# Design review: a minibinder for a MarR family regulator

The target is a MarR family transcriptional regulator from Alphaproteobacteria.

Target sequence: MTGPANPAGVPSSSADDAGGAGPDAILRNNIGYDMKRAFNAIQADVNATLQPFGLRMLTYSVLAVIRDNNGLRQSRLAEILLIERPNLVLILDELEGLDLVTRTRAPDDRRAYELTVTLKGRRLCDRAFRAVAEHDNRMARGLGAEERAALHKALRLIESNGRSPDDSGNSGREIPRP

Starting binder sequence: MKLSKKEKKEKRKIILKELDFAFPEYYQAVLQLSAATAAQDNGEADNTEEIKRLKEKIEFLDDAIDFLMELYDE

Predicted structure:
């Protein structure tokens, strides 16, 4: 059964251009596509923001969690940040080489490593924190306090809805893409 | 002036105690500045005096922390 096309019901690229939408208008119906586009912009800005500190989004995140959790076990850090262990080891090697963190064997378990921030690492992290706060305000410009709170809540709900049924931690979840 | 190892250890303990107070103050001032600036930039409040006060506090803490860290390394 081939009925006549409904011209008013068929979206077109020209109509989307007139309304500010572009060639990807159909994908803009998907929350995930909008989130990916927004995250790509955030990732670019935060990495540029962190570059003068010799940091990037993931190394800053690792450093910040260690700063706030002195003595944290390396395996626990991997769970908190959803980072695969081999990638986390590379990041910790980088941060330790810069004298920003220290890894020591746990006093009660020589197979475990405990992580602490150095004074140099704490200071760098705090200055980076200020720059990241400015980045966050820049990216969220035009969003009032209520909108920002709603956005945080929505993002955390989406994250929770995607949680694996067998996940009491961070197993099997892909880390954020570059 | 050269300090003994024992005196240097005691000086470092005092400096670390002062840093334990200063670092959280810096962190909280940055959070407050961020929130006040965002509200003002979005037209939700006039925070001009609060923003000025917080910037001055952060500059003071920046200098104090840097001084304490230099002293720690002596």
């Amino acid at each position: 059964m081939t009925g006549p096309a409904n011209p008013a019901g068929v979206p077109s690229s020209s109509a989307d251009d007139a309304g500010g939408a572009g060639p990807d208008a159909i994908l803009r119906n998907n929350i995930g596509y909008d989130m990916k586009r927004a995250f790509n912009a955030i990732q670019a800005d935060v990495n540029a923001t962190l570059q003068p500190f010799g940091l990037r989004m993931l190394t800053y995140s690792v450093l910040a969690v260690i700063r706030d959790n002195n003595g944290l076990r390396q395996s626990r850090l991997a769970e908190i940040l959803l980072i695969e262990r081999p990638n986390l080891v590379l990041i910790l090697d980088e941060l330790e080489g810069l004298d920003l963190v220290t890894r020591t064997r746990a006093p009660d378990d020589r197979r475990a490593y405990e992580l602490t921030v150095t004074l140099k690492g704490r200071r760098l992290c705090d200055r980076a924190f200020r720059a990241v706060a400015e980045h966050d305000n820049r990216m969220a410009r035009g969003l009032g306090a209520e909108e920002r709170a709603a956005l945080h809540k929505a993002l955390r709900l989406i994250e929770s809805n995607g949680r694996s049924p067998d996940d009491s931690g961070n197993s099997g979840r892909e880390i954020p893409r570059p | 002036m050269k300090l003994s190892k024992k005196e240097k250890k005691e000086k470092r303990k005092i400096i670390l105690k002062e840093l334990d107070f200063a670092f959280p103050e810096y962190y909280q001032a940055v959070l407050q500045l961020s929130a006040a600036t965002a509200a003002q930039d979005n037209g939700e409040a006039d925070n001009t005096e609060e923003i000025k006060r917080l910037k001055e506090k952060i500059e003071f803490l920046d200098d104090a922390i840097d001084f304490l860290m230099e002293l720690y390394d002596e």

Every structure and effect on binding described here is computed, not measured.

## Helix 1 and helix 2

The predicted outcome of K11M is no real change in binding relative to the template, meaning the best design so far, here the starting binder. Neither lysine nor methionine at this helix 1 position keeps in contact with the target, and K11 stays.

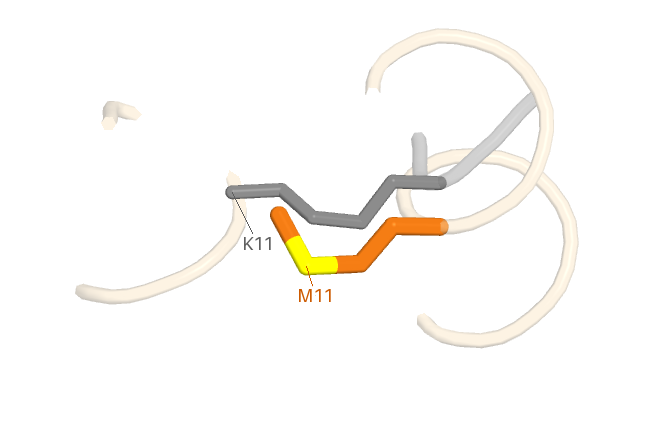
K11M, with no target residue near enough to draw; close-ups show old side chains in gray, new ones in orange and target residues in blue. In every panel, a dashed line is a polar contact in that particular model; the discussion ignores those that don't recur across predictions.

As a variant of the template, I65Y is a weaker predicted binder and is dropped. On helix 2, tyrosine preserves the isoleucine's contact with target R123 and adds a hydrogen bond to target D126. However, binder L19 loses target L119, and binder E44 loses target G144 and A145. Accommodating the larger ring may disturb the fit elsewhere.

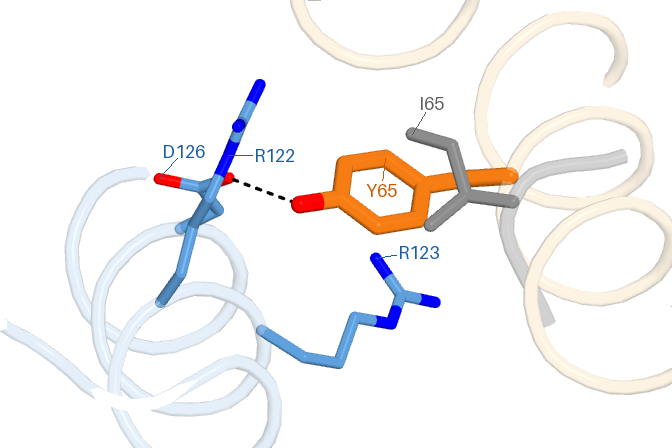
I65Y with target R122, R123 and D126.

## Polar contacts and the connecting loop

In terms of predicted binding, S34Y is a step backward, so serine stays. Binder S34, on helix 1, hydrogen-bonds to target N137 through both backbone and side chain. Tyrosine instead rests against target A133, D136 and N137 and bonds to D136 and R148, while binder N42 loses its bond to target G142. The new contacts apparently do not make up for the original bonds.

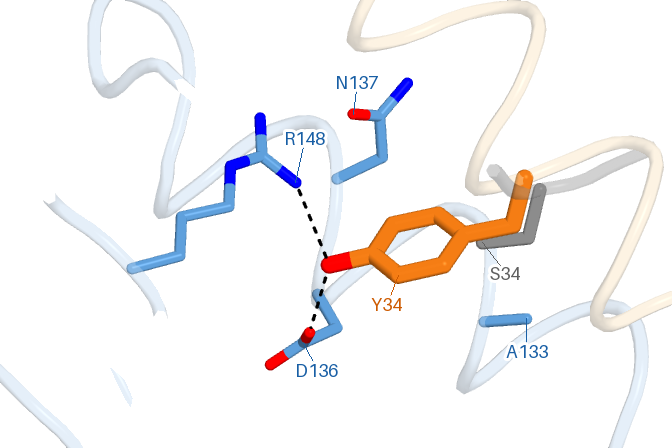
S34Y with target A133, D136, N137 and R148.

Taken on its own, D66N appears to disfavor binding in the model and is not kept. On helix 2, a salt bridge to target R123 becomes a neutral hydrogen bond, and binder D62 loses its bridge to target R130. Asparagine may be a poorer partner for this arginine-rich patch, though that does not make an acid essential here.

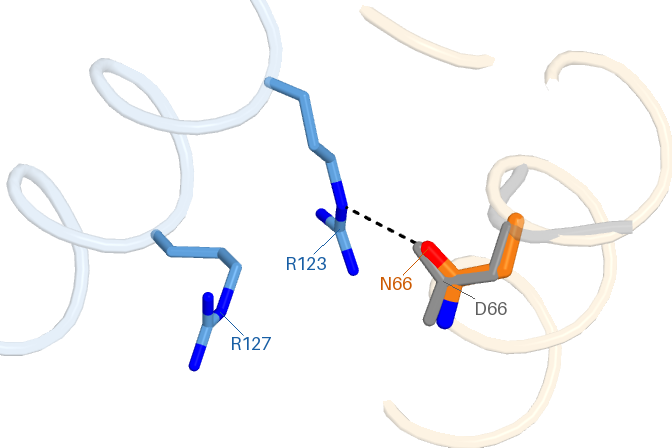
D66N with target R123 and R127.

The computed outcome of E44I is essentially unchanged binding, and the template stands. In the binder's loop, glutamate touches target G144 and bonds to the backbone of A145, whereas isoleucine holds neither. Binder N42 also stops packing against target G142, and binder D62 loses its bridge to target R130, suggesting that these contacts are dispensable.

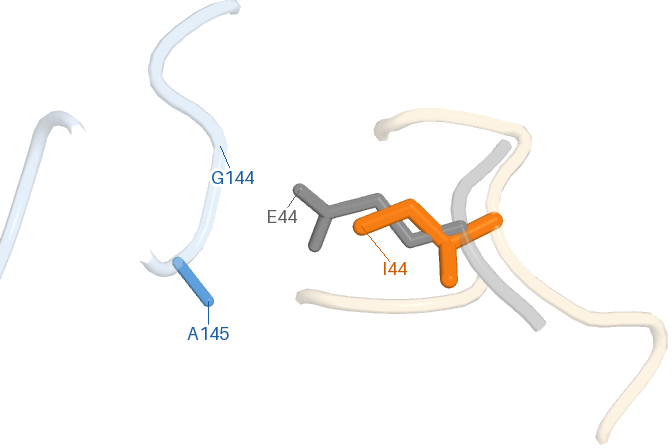
E44I with target G144 and A145.

## The face along target L119 to N137

The M69W mutant is predicted to be a far weaker binder than the template and is discarded. Methionine on helix 2 lies against target L119 and R123; tryptophan retains only R123, and the pose shifts. Binder A38 reaches target G144 and R148, but binder L19, F23 and Y26 lose target L119, R122 and D126, respectively. The rigid indole probably cannot fit where flexible methionine does.

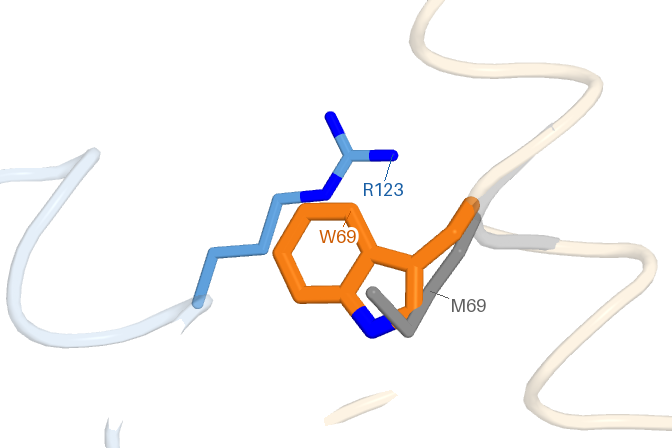
M69W with target R123, the old binder laid onto the new pose.

For predicted binding, V30A with D66M is neither a gain nor a loss, and neither is adopted. On helix 1, alanine keeps valine's contact with target F129 but not R130. Methionine packs against target R123 in place of the salt bridge, and binder F23 also reaches R123, while binder D62 loses its backbone bond to R123 and its bridge to R130. New packing may offset those losses, but the mutations' effects cannot be separated.

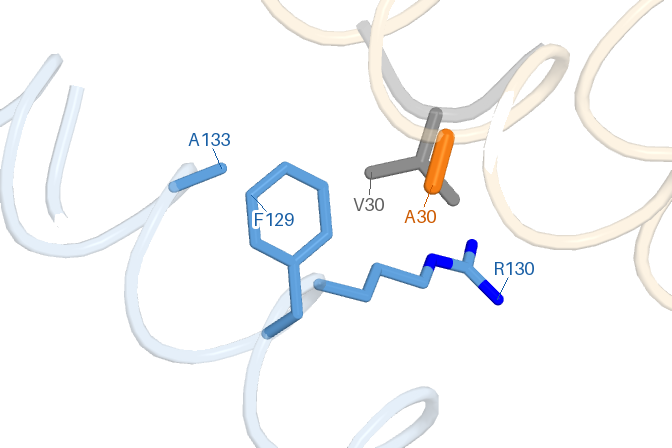
V30A with target F129, R130 and A133.

By itself, F23V appears to strongly disfavor modelled binding, so phenylalanine stays. Its ring extends from helix 1 to target R122, whereas valine only grazes R122 and D126. Binder L16 and L19 also lose target L119. Although binder Y27 gains a bond to target D126, valine seems too short to maintain the packing here.

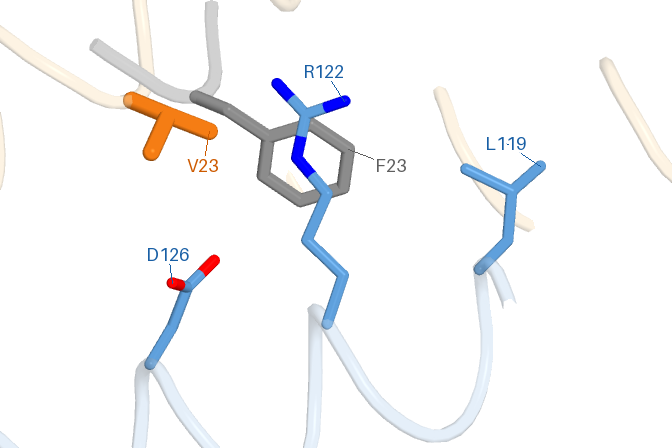
F23V with target L119, R122 and D126.

The predicted outcome of S34P is a large loss of binding, and it is set aside. Proline touches target N137 without serine's hydrogen bonds, and binder N42 and E44 lose contact with target G142 and G144, respectively. Lacking an amide hydrogen, proline may also distort helix 1 and displace the loop beyond it.

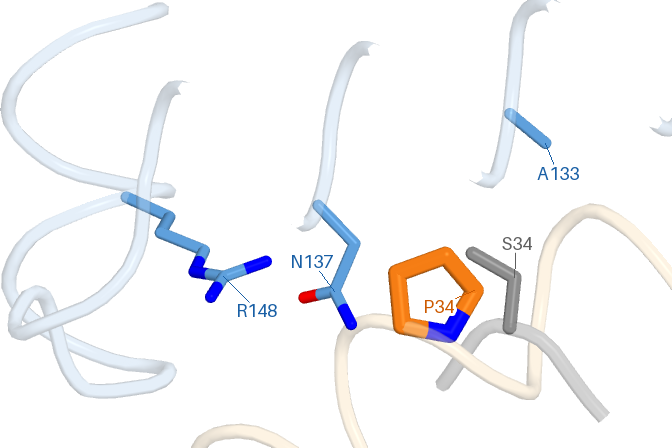
S34P with target A133, N137 and R148.

As a variant of the template, P24Q is expected to bind about equally well and is not taken up. This helix 1 proline only brushes target R122, and glutamine makes no lasting contact, so the position seems to contribute little directly.

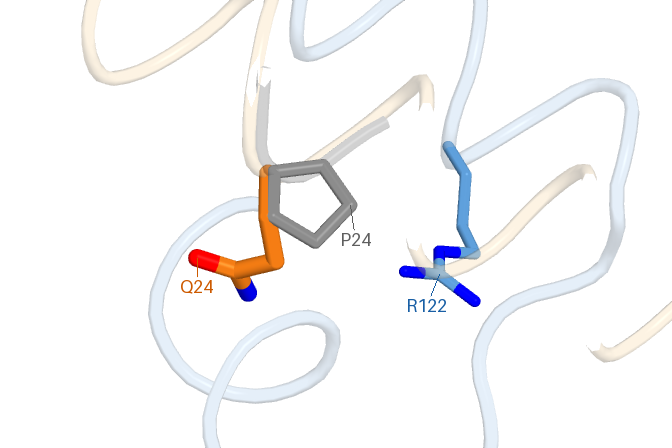
P24Q with target R122.

In terms of predicted binding, I58L is an improvement and becomes the template. On helix 2, isoleucine hardly reaches target R130, while leucine settles against it. Moving the branch point outward probably brings nonpolar surface closer to the arginine's aliphatic stem without adding bulk.

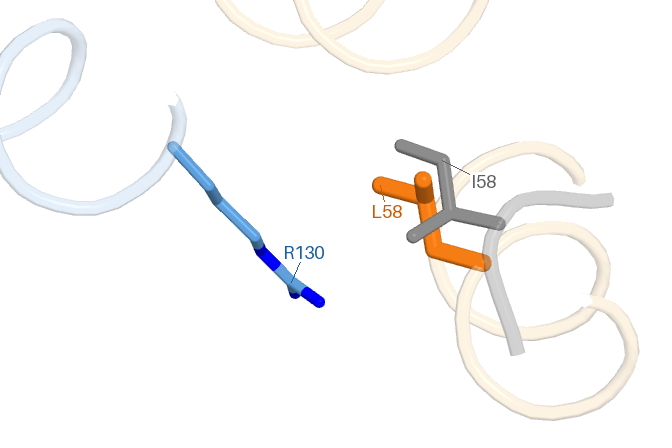
I58L with target R130.

## The binder's C-terminus and the patch around target F129

On its own, Y72Q appears to sharply disfavor predicted binding and is rejected. Tyrosine near the end of helix 2 covers target L119. The mutant cannot be placed reliably on the target, so its contacts are unknown, but losing an aromatic partner for that leucine is a plausible cause.

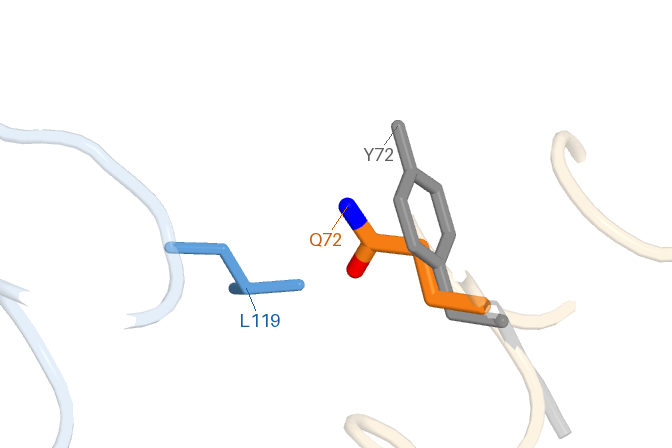
Y72Q with target L119, the mutant laid onto the earlier design's pose.

The modelled outcome of L31E is no appreciable change in binding, and leucine stays. Both side chains reach from helix 1 to target F129. Glutamate's methylene groups may supply enough of the nonpolar contact that leucine provides.

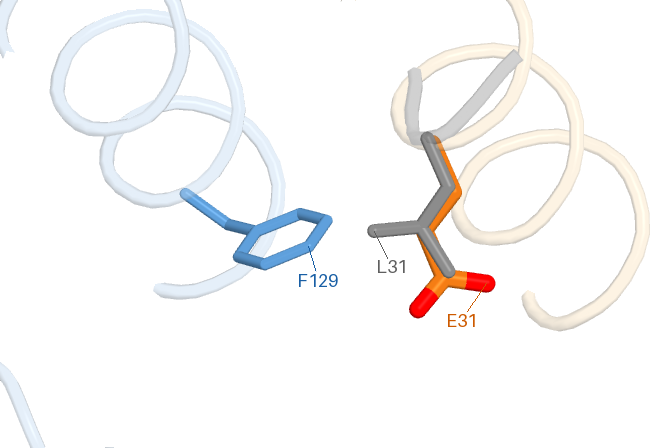
L31E with target F129.

The E74Q mutant is a stronger predicted binder than the template and replaces it. The mutation removes a negative charge from the binder's last residue. Neither side chain steadily touches the target, so the contacts do not explain the gain.

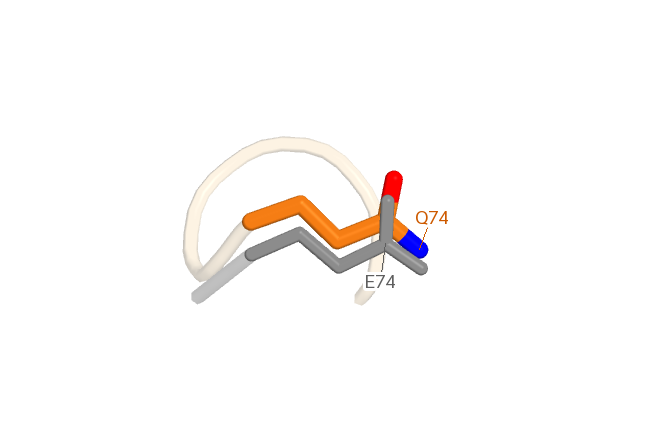
E74Q, with no target residue near enough to draw.

For computed binding, L16E with Y27R is a step forward, and both helix 1 mutations join the template. Position 16 has no persistent target contact just before or after the change. Arginine at 27 keeps tyrosine's contact with target F129 and adds packing and a salt bridge to target D126, despite lying near the positive target R67. Binder D20 gains a bridge to target R122, and binder F23 and Y26 reach target R123 and R130, respectively. Better charge pairing is a likely reason, but neither mutation is tested alone.

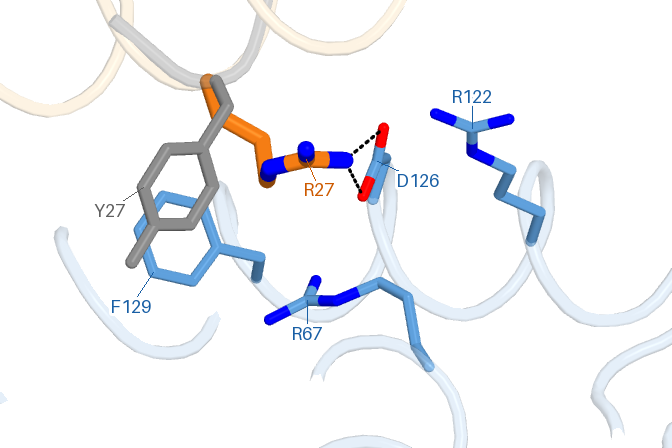
Y27R with target R67, R122, D126 and F129.

## The middle and end of helix 1

Taken alone, E25Q appears binding-neutral in the prediction and is not carried forward. Neither glutamate nor glutamine engages the target, and a renewed contact between binder E44 and target G144 brings no evident benefit.

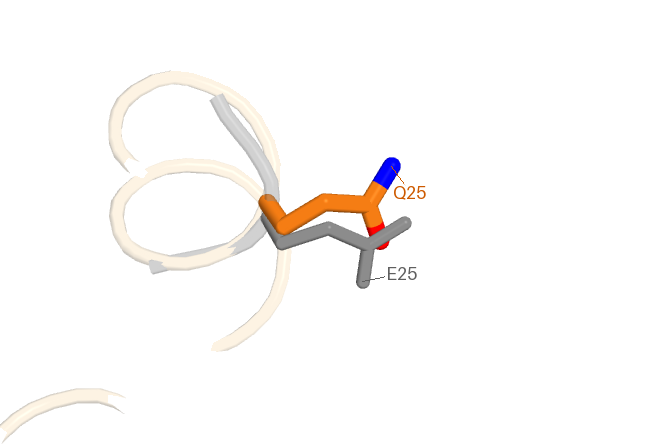
E25Q, with no target residue near enough to draw.

The predicted outcome of D41E is much the same binding, so aspartate stays. The extra methylene lengthens the side chain without changing its charge, and neither acid finds a stable partner on the target.

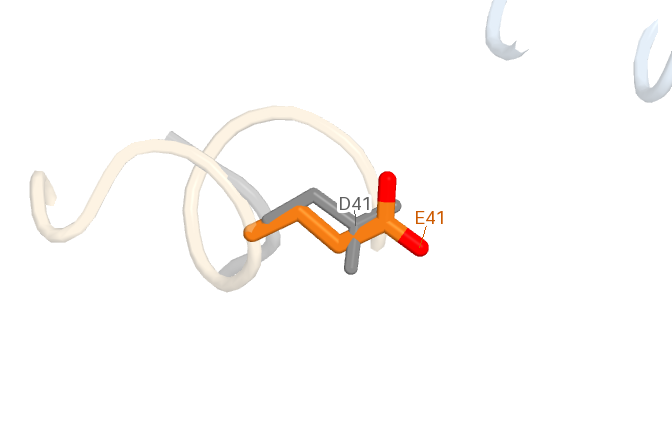
D41E, with no target residue near enough to draw.

As a variant of the template, S34Q is predicted to be about equally effective, and serine is retained. Glutamine gives up the side-chain bond to target N137 but touches target A133 and bonds to its backbone. Unlike tyrosine and proline, it preserves the bond from the binder's backbone to N137, which may be why it is tolerated.

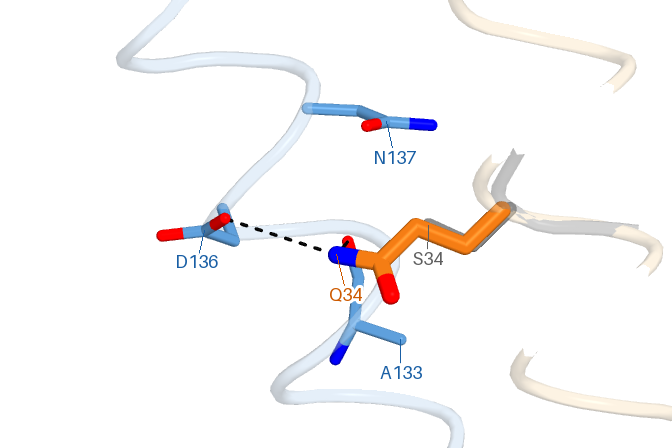
S34Q with target A133, D136 and N137.

## The interface as a whole

The best design carries L16E, Y27R, I58L and E74Q. Its predicted binding is far better than that of the starting binder, and its interface is modelled with confidence.

Final binder sequence: MKLSKKEKKEKRKIIEKELDFAFPEYRQAVLQLSAATAAQDNGEADNTEEIKRLKEKLEFLDDAIDFLMELYDQ

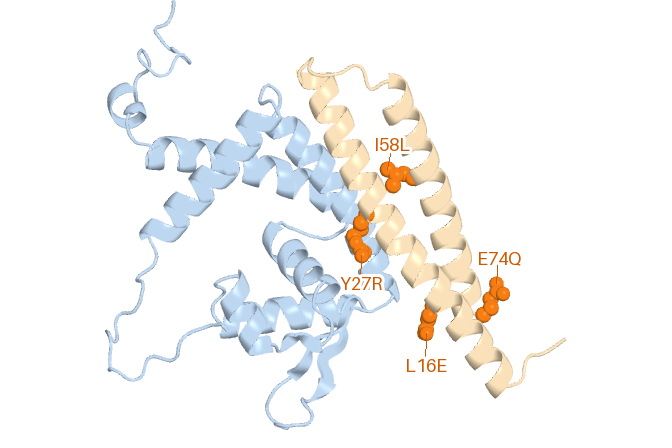
The final complex, with the target in pale blue, the binder in pale orange and side chains that differ from the start as orange spheres.

The predictions favor a binder that covers target L119 and the neighboring arginines with well-fitted nonpolar side chains. The clearest cases are aromatic rings at binder positions 23 and 72 and a flexible methionine at 69, with L19 and I65 alongside. Leucine suits binder position 58, against target R130, while binder Y26, V30 and L31 extend the packing over target D126, F129 and R130.

Around this packing, the favored design pairs opposite charges: binder D20, D62 and D66 meet target R122, R123 and R127, and binder R27, introduced together with E16, meets target D126. At binder position 34, the predictions favor serine or glutamine, which keep the backbone bond to target N137. They also prefer glutamine to glutamate at 74, for no clear structural reason.

In the binder, the predictions argue against bulky rings at 34, 65 and 69, proline at 34, a short side chain such as valine at 23, asparagine at 66 and glutamine at 72. For this target, they favor preserving the existing fit over adding a hydrogen bond that disturbs it.